# Fitting a nanobody to a bacterial acyl dehydratase

Greasy side chains gain from being covered, while charged ones resist losing their water unless a partner takes its place. This site on an acyl dehydratase from Pedobacter presents both kinds, with aromatic rings and prolines close to lysines, so a binder has to accommodate both.

Target sequence: MVIINSFEEYKAFLGSEIGASQWHKIEQNQIDKFADATLDFQWIHTDPEKAKNSSPFGSTIAHGYLTLSLIPYLWKQIADIQNVKMEVNYGIESFKFNKPVLVNDEVQLRAKLIAICDLRGITKVVIEANLDIKGQTKTAYTGNVVFLYHFK

Starting nanobody: QVQLQESGGGLVQAGGSLRLSCAAAGRTSSIAATGWFRQAPGKEREFVGTMLFVWDSSYYADSVKGRFIISRDNAKNTVYLQMNSLKPEDTAVYYCAASNDAYTPRDEYTYWGQGTQVTVSS

Structure prediction before any mutation:
Amino acid sequence: MVIINSFEEYKAFLGSEIGASQWHKIEQNQIDKFADATLDFQWIHTDPEKAKNSSPFGSTIAHGYLTLSLIPYLWKQIADIQNVKMEVNYGIESFKFNKPVLVNDEVQLRAKLIAICDLRGITKVVIEANLDIKGQTKTAYTGNVVFLYHFK
Amino acid sequence: QVQLQESGGGLVQAGGSLRLSCAAAGRTSSIAATGWFRQAPGKEREFVGTMLFVWDSSYYADSVKGRFIISRDNAKNTVYLQMNSLKPEDTAVYYCAASNDAYTPRDEYTYWGQGTQVTVSS
Repeated sequence: MVIINSFEEYKAFLGSEIGASQWHKIEQNQIDKFADATLDFQWIHTDPEKAKNSSPFGSTIAHGYLTLSLIPYLWKQIADIQNVKMEVNYGIESFKFNKPVLVNDEVQLRAKLIAICDLRGITKVVIEANLDIKGQTKTAYTGNVVFLYHFK
Repeated sequence: QVQLQESGGGLVQAGGSLRLSCAAAGRTSSIAATGWFRQAPGKEREFVGTMLFVWDSSYYADSVKGRFIISRDNAKNTVYLQMNSLKPEDTAVYYCAASNDAYTPRDEYTYWGQGTQVTVSS
């Protein structure tokens, strides 16, 4: 885990990978809770017996948006941004899902700083996010997330 | 309005290899998945594997994982099943099937070929 205390410390990572999260196992109960929260009960996500017997995957799969929604959690395992008055999950850009994440797959977020600027005292960063699936070379997704910070 | 034609079946010794082809004709641009199925005499048809076109990814039944490989040639509208390390229990009629939906249940594929016989001798 990297500690970042200021705009200049953040900027030092420009063009580089900041780090990677721990591996996170996506279990059926997490998928079921996300389905309940988002009202997306499609059988491919929520019916393990039908998915085992009838799915092309041989199991249930996570919602793509569940894997996207884990970014703030996984990002906190990569970087600890300190001396902040305010931080905002501001945007998502150029995001593409490359393959489904199956139940009980383990995922890891890799984060690269691809842009940083000062907007009248607000730090805007663009992080390239790649979600790896353990034992696989193709990522579950690639895309950019935008964070805003106001440093003290 | 999709027609599928399998080819490449035949007799092969145990431990050998064989490549099946599934050529698609008609309105092929709507196909989202092409799967392989097989049926041995006196048994129900079983899922072998599928290629999901949106992710360019393939998924397999446990009985064939690591031995069978599905690939695609978009220019020829053809999907292949490479079968390696063949066993006598792989003997069956092999069918290709296609669907317009990537999440189609294994038993609900829309378009089916006529099948090609694969016989694996000991």

Every structure and binding outcome here is computed, and none has been measured. Residues are numbered sequentially along each chain, without an antibody numbering scheme, and belong to the nanobody unless marked as the target's. A script picks the changes, and each design is compared with the working design, the best so far.

## The lysines and the serine loop

Q: What happens to binding with glutamate in place of Ser57 and lysine in place of Arg106? Ser57 grazes target Lys99 and Lys138, while Arg106 rests on target Ser54 and Ser55, hydrogen-bonding to their backbones.

A: Predicted binding improves, and this becomes the working design. Glu57 forms salt bridges with both lysines, while Lys106 keeps only the contacts with target Ser54. The charge pairing probably supplies the gain.

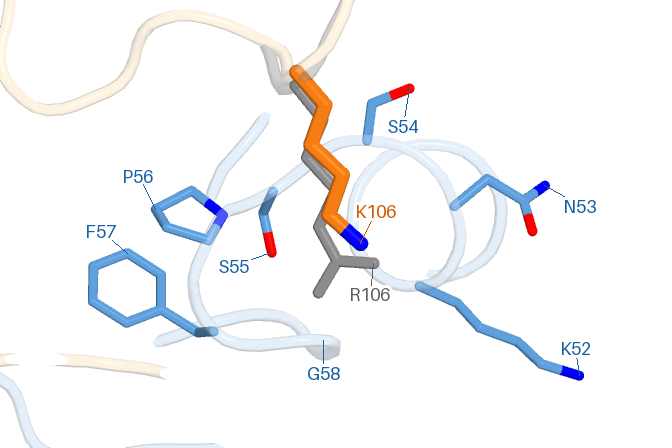
Lysine in place of Arg106 near target Ser54 and Ser55, with the old side chain gray, the new one orange and the target blue. In every panel, a dashed line is a polar contact in that particular model; a bond that most other predictions lack is treated as absent in the text.

Q: Is the binder worse with arginine in place of Glu57 and leucine in place of Tyr103? Glu57 pairs with the target lysines, and Tyr103 lies against target Ile44, Phe57 and Ile61.

A: Yes, it is predicted to be far worse, with no reliable bound structure. Arginine likely repels the lysines, which obscures leucine's effect.

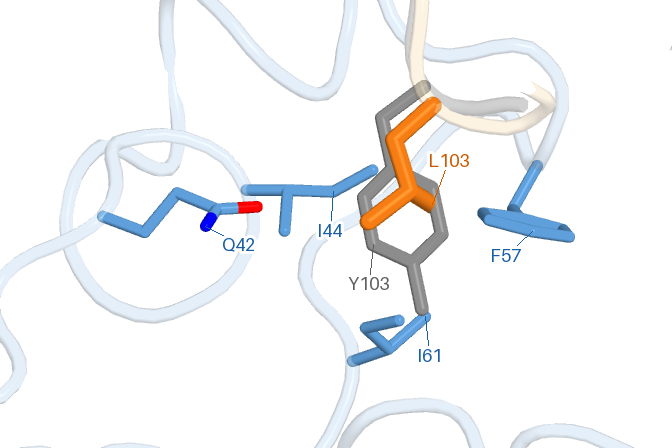
Leucine in place of Tyr103, with target Ile44, Phe57 and Ile61.

## Around target Pro56 and Phe57

Q: How do proline in place of Thr50 and leucine in place of Tyr59 change affinity? Both old residues touch target Pro56, and Tyr59 also meets target Phe57.

A: They lower predicted affinity. Leu59 keeps both partners, but Pro50 only skims target Pro56, and contacts shift elsewhere. Proline may strain its strand, or leucine may cover less than a ring.

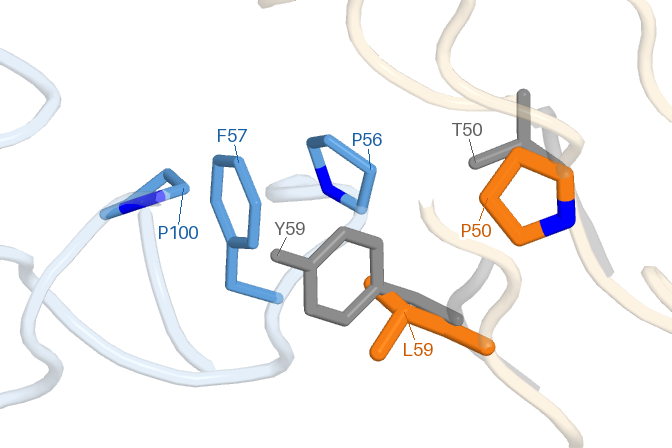
Leucine in place of Tyr59 and proline in place of Thr50, near target Pro56 and Phe57.

Q: If I may ask, do leucine in place of Thr50 and tryptophan in place of Tyr103 loosen the hold? Thr50 touches target Pro56, and Tyr103 touches target Ile44, Phe57 and Ile61.

A: Yes, the modelled hold weakens. Those contacts survive, and Trp55 adds a hydrogen bond to the backbone of target Phe97, so the contacts leave the loss unexplained.

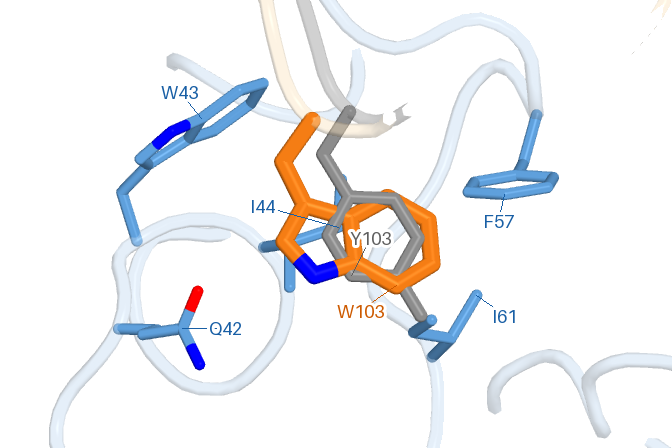
Tryptophan in place of Tyr103, with target Ile44, Phe57 and Ile61.

Q: Would I regret ordering leucine in place of Tyr59 and histidine in place of Pro105? Tyr59 covers target Pro56 and Phe57, and Pro105 sits against target Trp43.

A: Probably, since predicted binding falls sharply and no convincing pose emerges. Proline fits well against aromatic faces and stiffens loops, so histidine may forfeit both benefits.

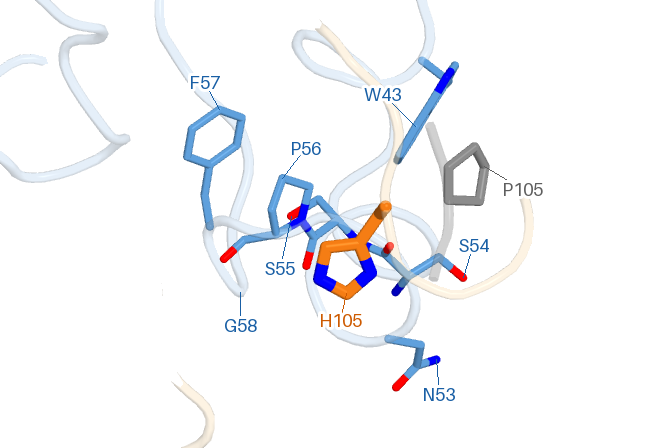
Histidine in place of Pro105 near target Trp43, overlaid on the earlier design's pose.

Q: What happens with glycine in place of Tyr59 and histidine in place of Tyr103? Both tyrosines touch target Phe57 and its nonpolar neighbours.

A: Binding is predicted to get much weaker, and the pose is uncertain. Glycine has no side chain and histidine is more polar, so the greasy patch probably loses its cover.

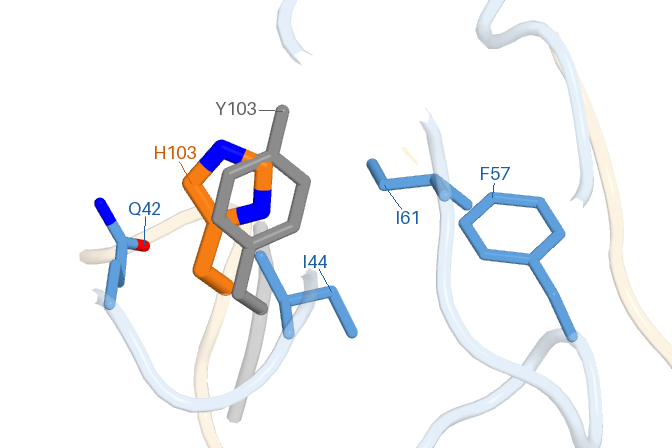
Histidine in place of Tyr103, with target Ile44, Phe57 and Ile61.

## The CDR3 loop

Q: Is the binder worse with isoleucine in place of Tyr103 and arginine in place of Lys106? Tyr103 meets target Ile44, Phe57 and Ile61, while Lys106 holds target Ser54.

A: No, it is predicted to bind better, and both changes carry forward. Ile103 settles on target Pro56 and Phe57, and Arg106 regains its hydrogen bond to the backbone of target Ser55. Either could help.

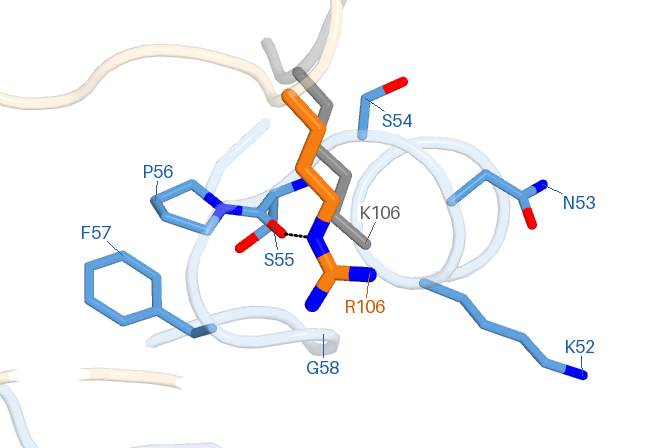
Arginine in place of Lys106, near target Ser54 and Ser55.

Q: How do proline in place of Ala102 and alanine in place of Thr104 change affinity? Ala102 has no lasting target contact, and Thr104 just brushes target Pro56.

A: They raise predicted affinity, giving a new working design. Neither gains a contact, but Ile103, between them, moves from target Pro56 and Phe57 to target Ile44. The pair may favor a better-fitting loop shape.

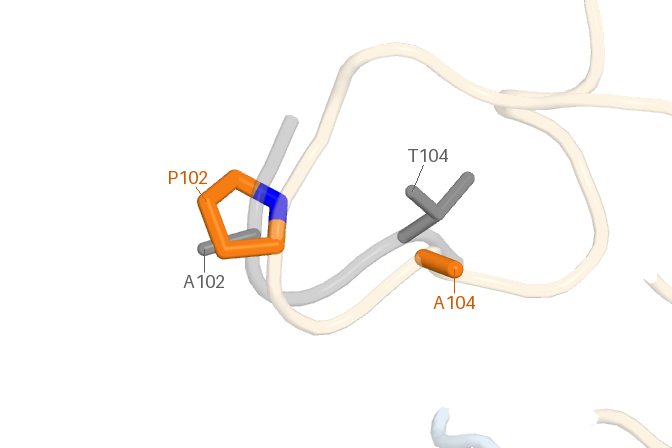
Alanine in place of Thr104 and proline in place of Ala102, with no target residue near enough to draw.

## CDR2 and its partners

Q: May I ask whether isoleucine in place of Val54 and phenylalanine in place of Trp55 reduce the hold? Val54 makes no steady contact. Trp55 lies along target Asn98, Lys99 and Pro100, and its backbone hydrogen-bonds to target Lys138.

A: Yes, the computed hold is reduced. Phe55 keeps the same partners and Ile54 still has none, so perhaps the smaller ring covers this stretch less fully.

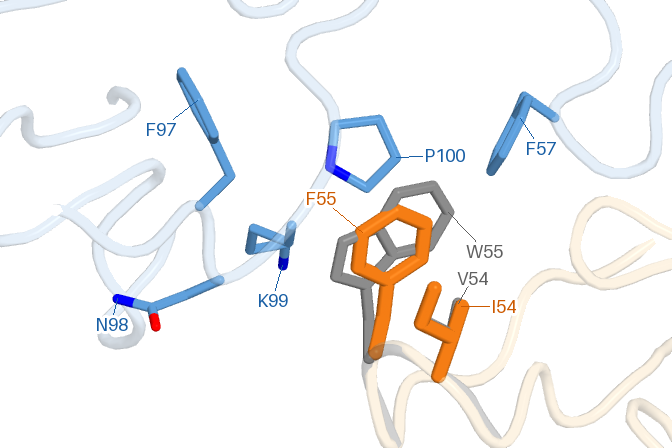
Phenylalanine in place of Trp55 and isoleucine in place of Val54, with target Asn98, Lys99 and Pro100.

Q: Would I regret arginine in place of Glu57 and methionine in place of Ala104? Glu57 bridges the target lysines, and Ala104 grazes target Pro56.

A: Very likely, as predicted binding drops steeply with no dependable pose. Charge repulsion is again a suspect, though methionine could also crowd the loop.

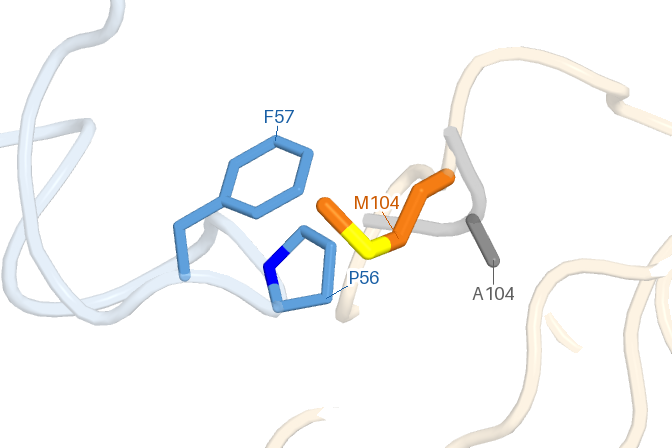
Methionine in place of Ala104 near target Pro56 and Phe57, overlaid on the earlier design's pose.

Q: What happens with tyrosine in place of Glu57 and leucine in place of Ile103? Glu57 pairs with the target lysines, and Ile103 touches target Ile44.

A: Modelled binding gets much weaker, with no settled pose. Tyrosine is neutral, so simply losing the negative charge may be costly, though leucine could share the blame.

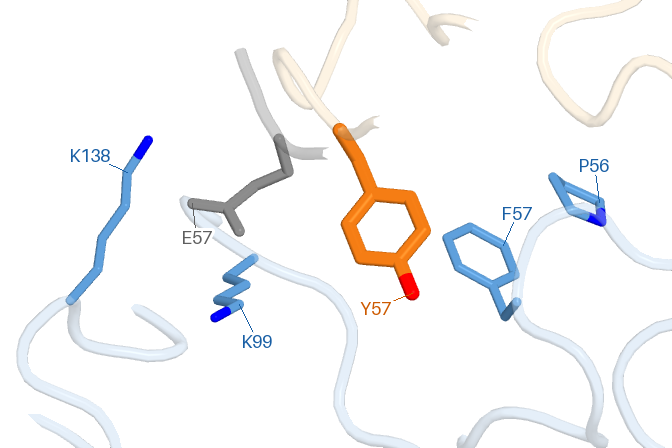
Tyrosine in place of Glu57, with target Lys99 and Lys138.

Q: Is the binder worse with tyrosine in place of Trp55 and aspartate in place of Glu57? Trp55 spans target Asn98 to Pro100, and Glu57 reaches target Lys99 and Lys138.

A: Yes, it is predicted to bind worse. Tyr55 keeps tryptophan's partners, but Asp57 pairs only with target Lys99. Aspartate, one carbon shorter, seems to lack the reach.

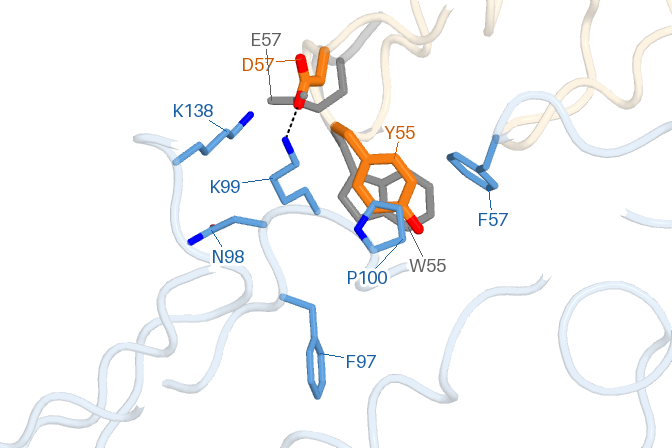
Tyrosine in place of Trp55 and aspartate in place of Glu57, near target Lys99, Pro100 and Lys138.

Q: How do aspartate in place of Leu52 and methionine in place of Tyr59 change affinity? Both old residues press on target Pro56 and Phe57.

A: Predicted affinity falls greatly, and no trustworthy pose remains. Burying aspartate against these nonpolar rings would probably cost it water without supplying a partner.

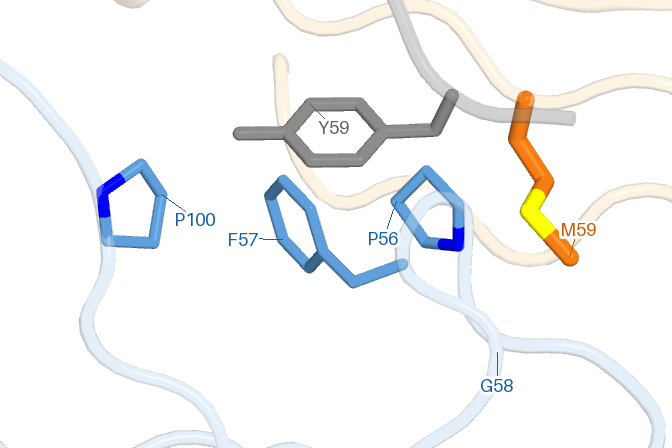
Methionine in place of Tyr59, with target Pro56 and Phe57.

## Across the whole site

Q: If you don't mind, do tyrosine in place of Trp55 and alanine in place of Arg106 weaken the hold? Trp55 covers target Asn98 to Pro100, and Arg106 grips target Ser54 and Ser55.

A: Yes, the predicted loss is large. Tyr55 retains its contacts, but Ala106 keeps only the backbone-to-backbone bond with target Ser54. Arginine's lost packing and side-chain hydrogen bond likely matter.

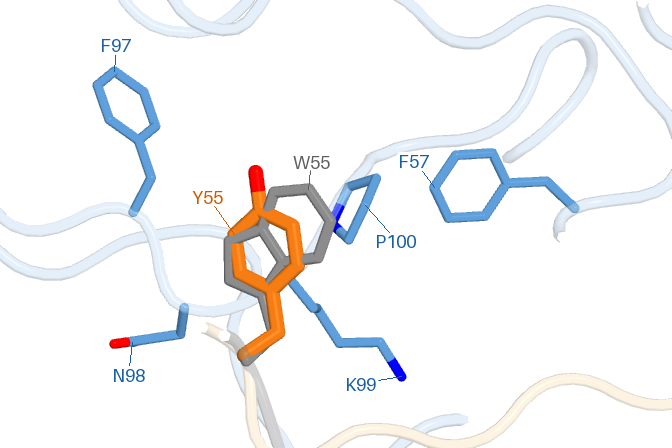
Tyrosine in place of Trp55, with target Asn98, Lys99 and Pro100.

Q: Would I regret glutamate in place of Tyr59 and threonine in place of Ala104? Tyr59 rests on target Pro56 and Phe57, and Ala104 skims target Pro56.

A: Probably, because computed binding is far worse. Glu59 meets the same rings, likely a poor home for a charge. Thr104, which brushes target Ser54 and Pro56, also undoes part of an earlier improving pair.

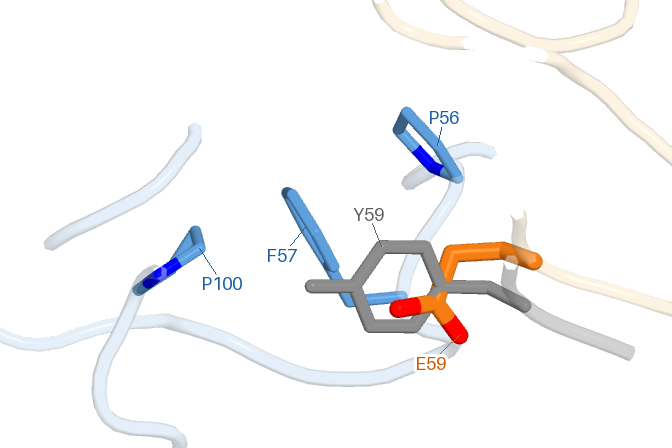
Glutamate in place of Tyr59, with target Pro56 and Phe57.

Q: What happens with asparagine in place of Thr50 and phenylalanine in place of Trp55? Thr50 now only grazes target Pro56, while Trp55 lines target Asn98 to Pro100.

A: Predicted binding weakens greatly. The contacts are essentially unchanged and don't account for so large a drop.

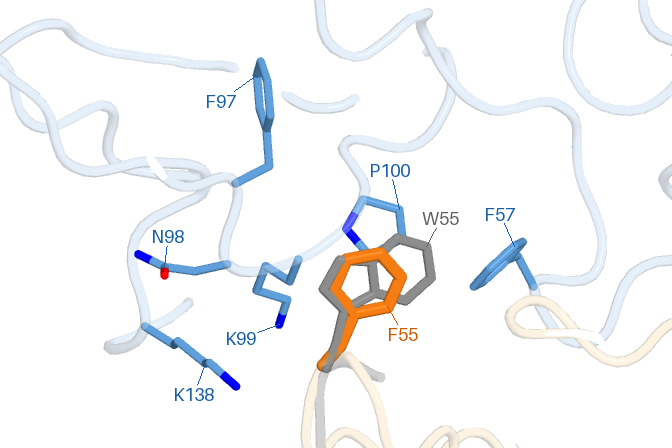
Phenylalanine in place of Trp55, with target Asn98, Lys99 and Pro100.

Q: Is the binder worse with alanine in place of Thr50 and threonine in place of Pro105? Thr50 brushes target Pro56, and Pro105 leans on target Trp43.

A: Yes, much worse in the prediction. Ala50 loses touch with the target, Thr105 still meets target Trp43, and Ile103 slips from target Ile44 to Pro56. Without this proline, the loop may sit differently.

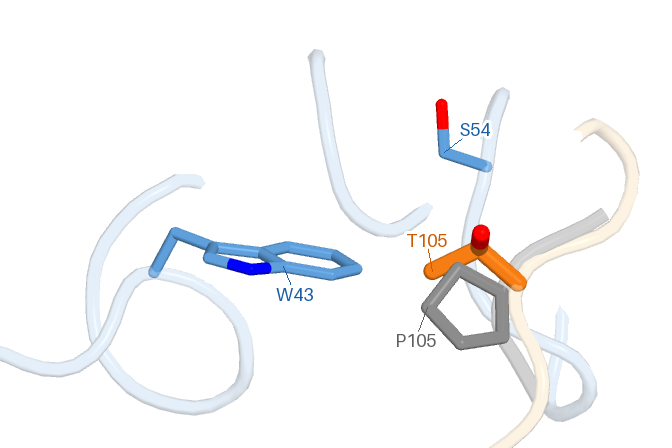
Threonine in place of Pro105, with target Trp43 and Ser54.

Q: How do tryptophan in place of Thr50 and arginine in place of Glu57 change affinity? Thr50 skims target Pro56, and Glu57 pairs with target Lys99 and Lys138.

A: Expected affinity drops sharply, with no credible pose. Arginine again brings like charges together, and tryptophan may be too bulky.

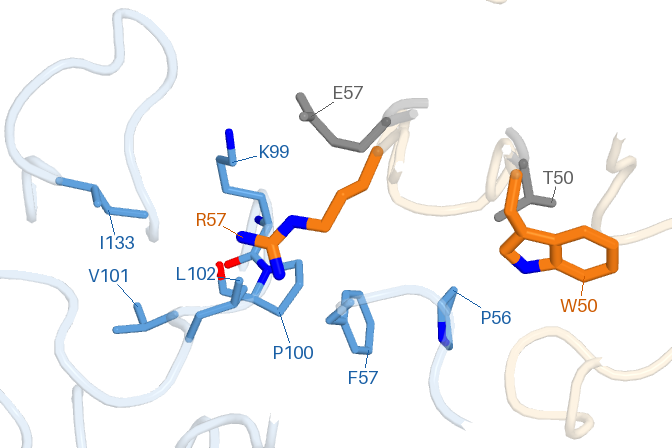
Arginine in place of Glu57 and tryptophan in place of Thr50 near target Pro56, Phe57 and Lys99, overlaid on the earlier design's pose.

## What this target wants

The best design carries Glu57, Pro102, Ile103 and Ala104, with the original Arg106 restored. It is predicted to bind far better than the start, through a confidently modelled interface.

Final nanobody: QVQLQESGGGLVQAGGSLRLSCAAAGRTSSIAATGWFRQAPGKEREFVGTMLFVWDESYYADSVKGRFIISRDNAKNTVYLQMNSLKPEDTAVYYCAASNDPIAPRDEYTYWGQGTQVTVSS

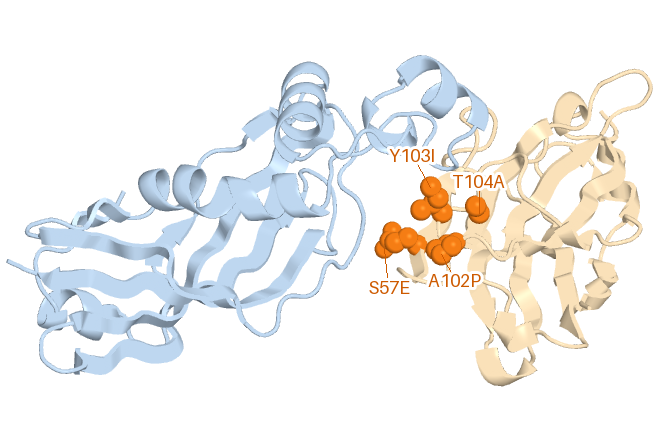
The whole final complex, with the target pale blue, the binder pale orange and side chains that differ from the start as orange spheres.

Changes came in pairs, so individual roles remain inferences. In CDR2, the predictions favor a long acidic side chain, Glu57, for target Lys99 and Lys138, and a broad ring, Trp55, along target Asn98 to Pro100. They also favor Leu52 and Tyr59 as greasy cover for target Pro56 and Phe57.

In CDR3, they favor Ile103 against target Ile44, flanked by Pro102 and a small Ala104. Pro105 suits target Trp43, and Arg106 supplies packing and hydrogen bonds at target Ser54 and Ser55.

The predictions argue against a positive or neutral residue at position 57, acids at 52 or 59, smaller rings at 55 and a short side chain at 106. Thr50 also seems best left alone, since every design replacing it is predicted to bind worse despite its light contact with the target.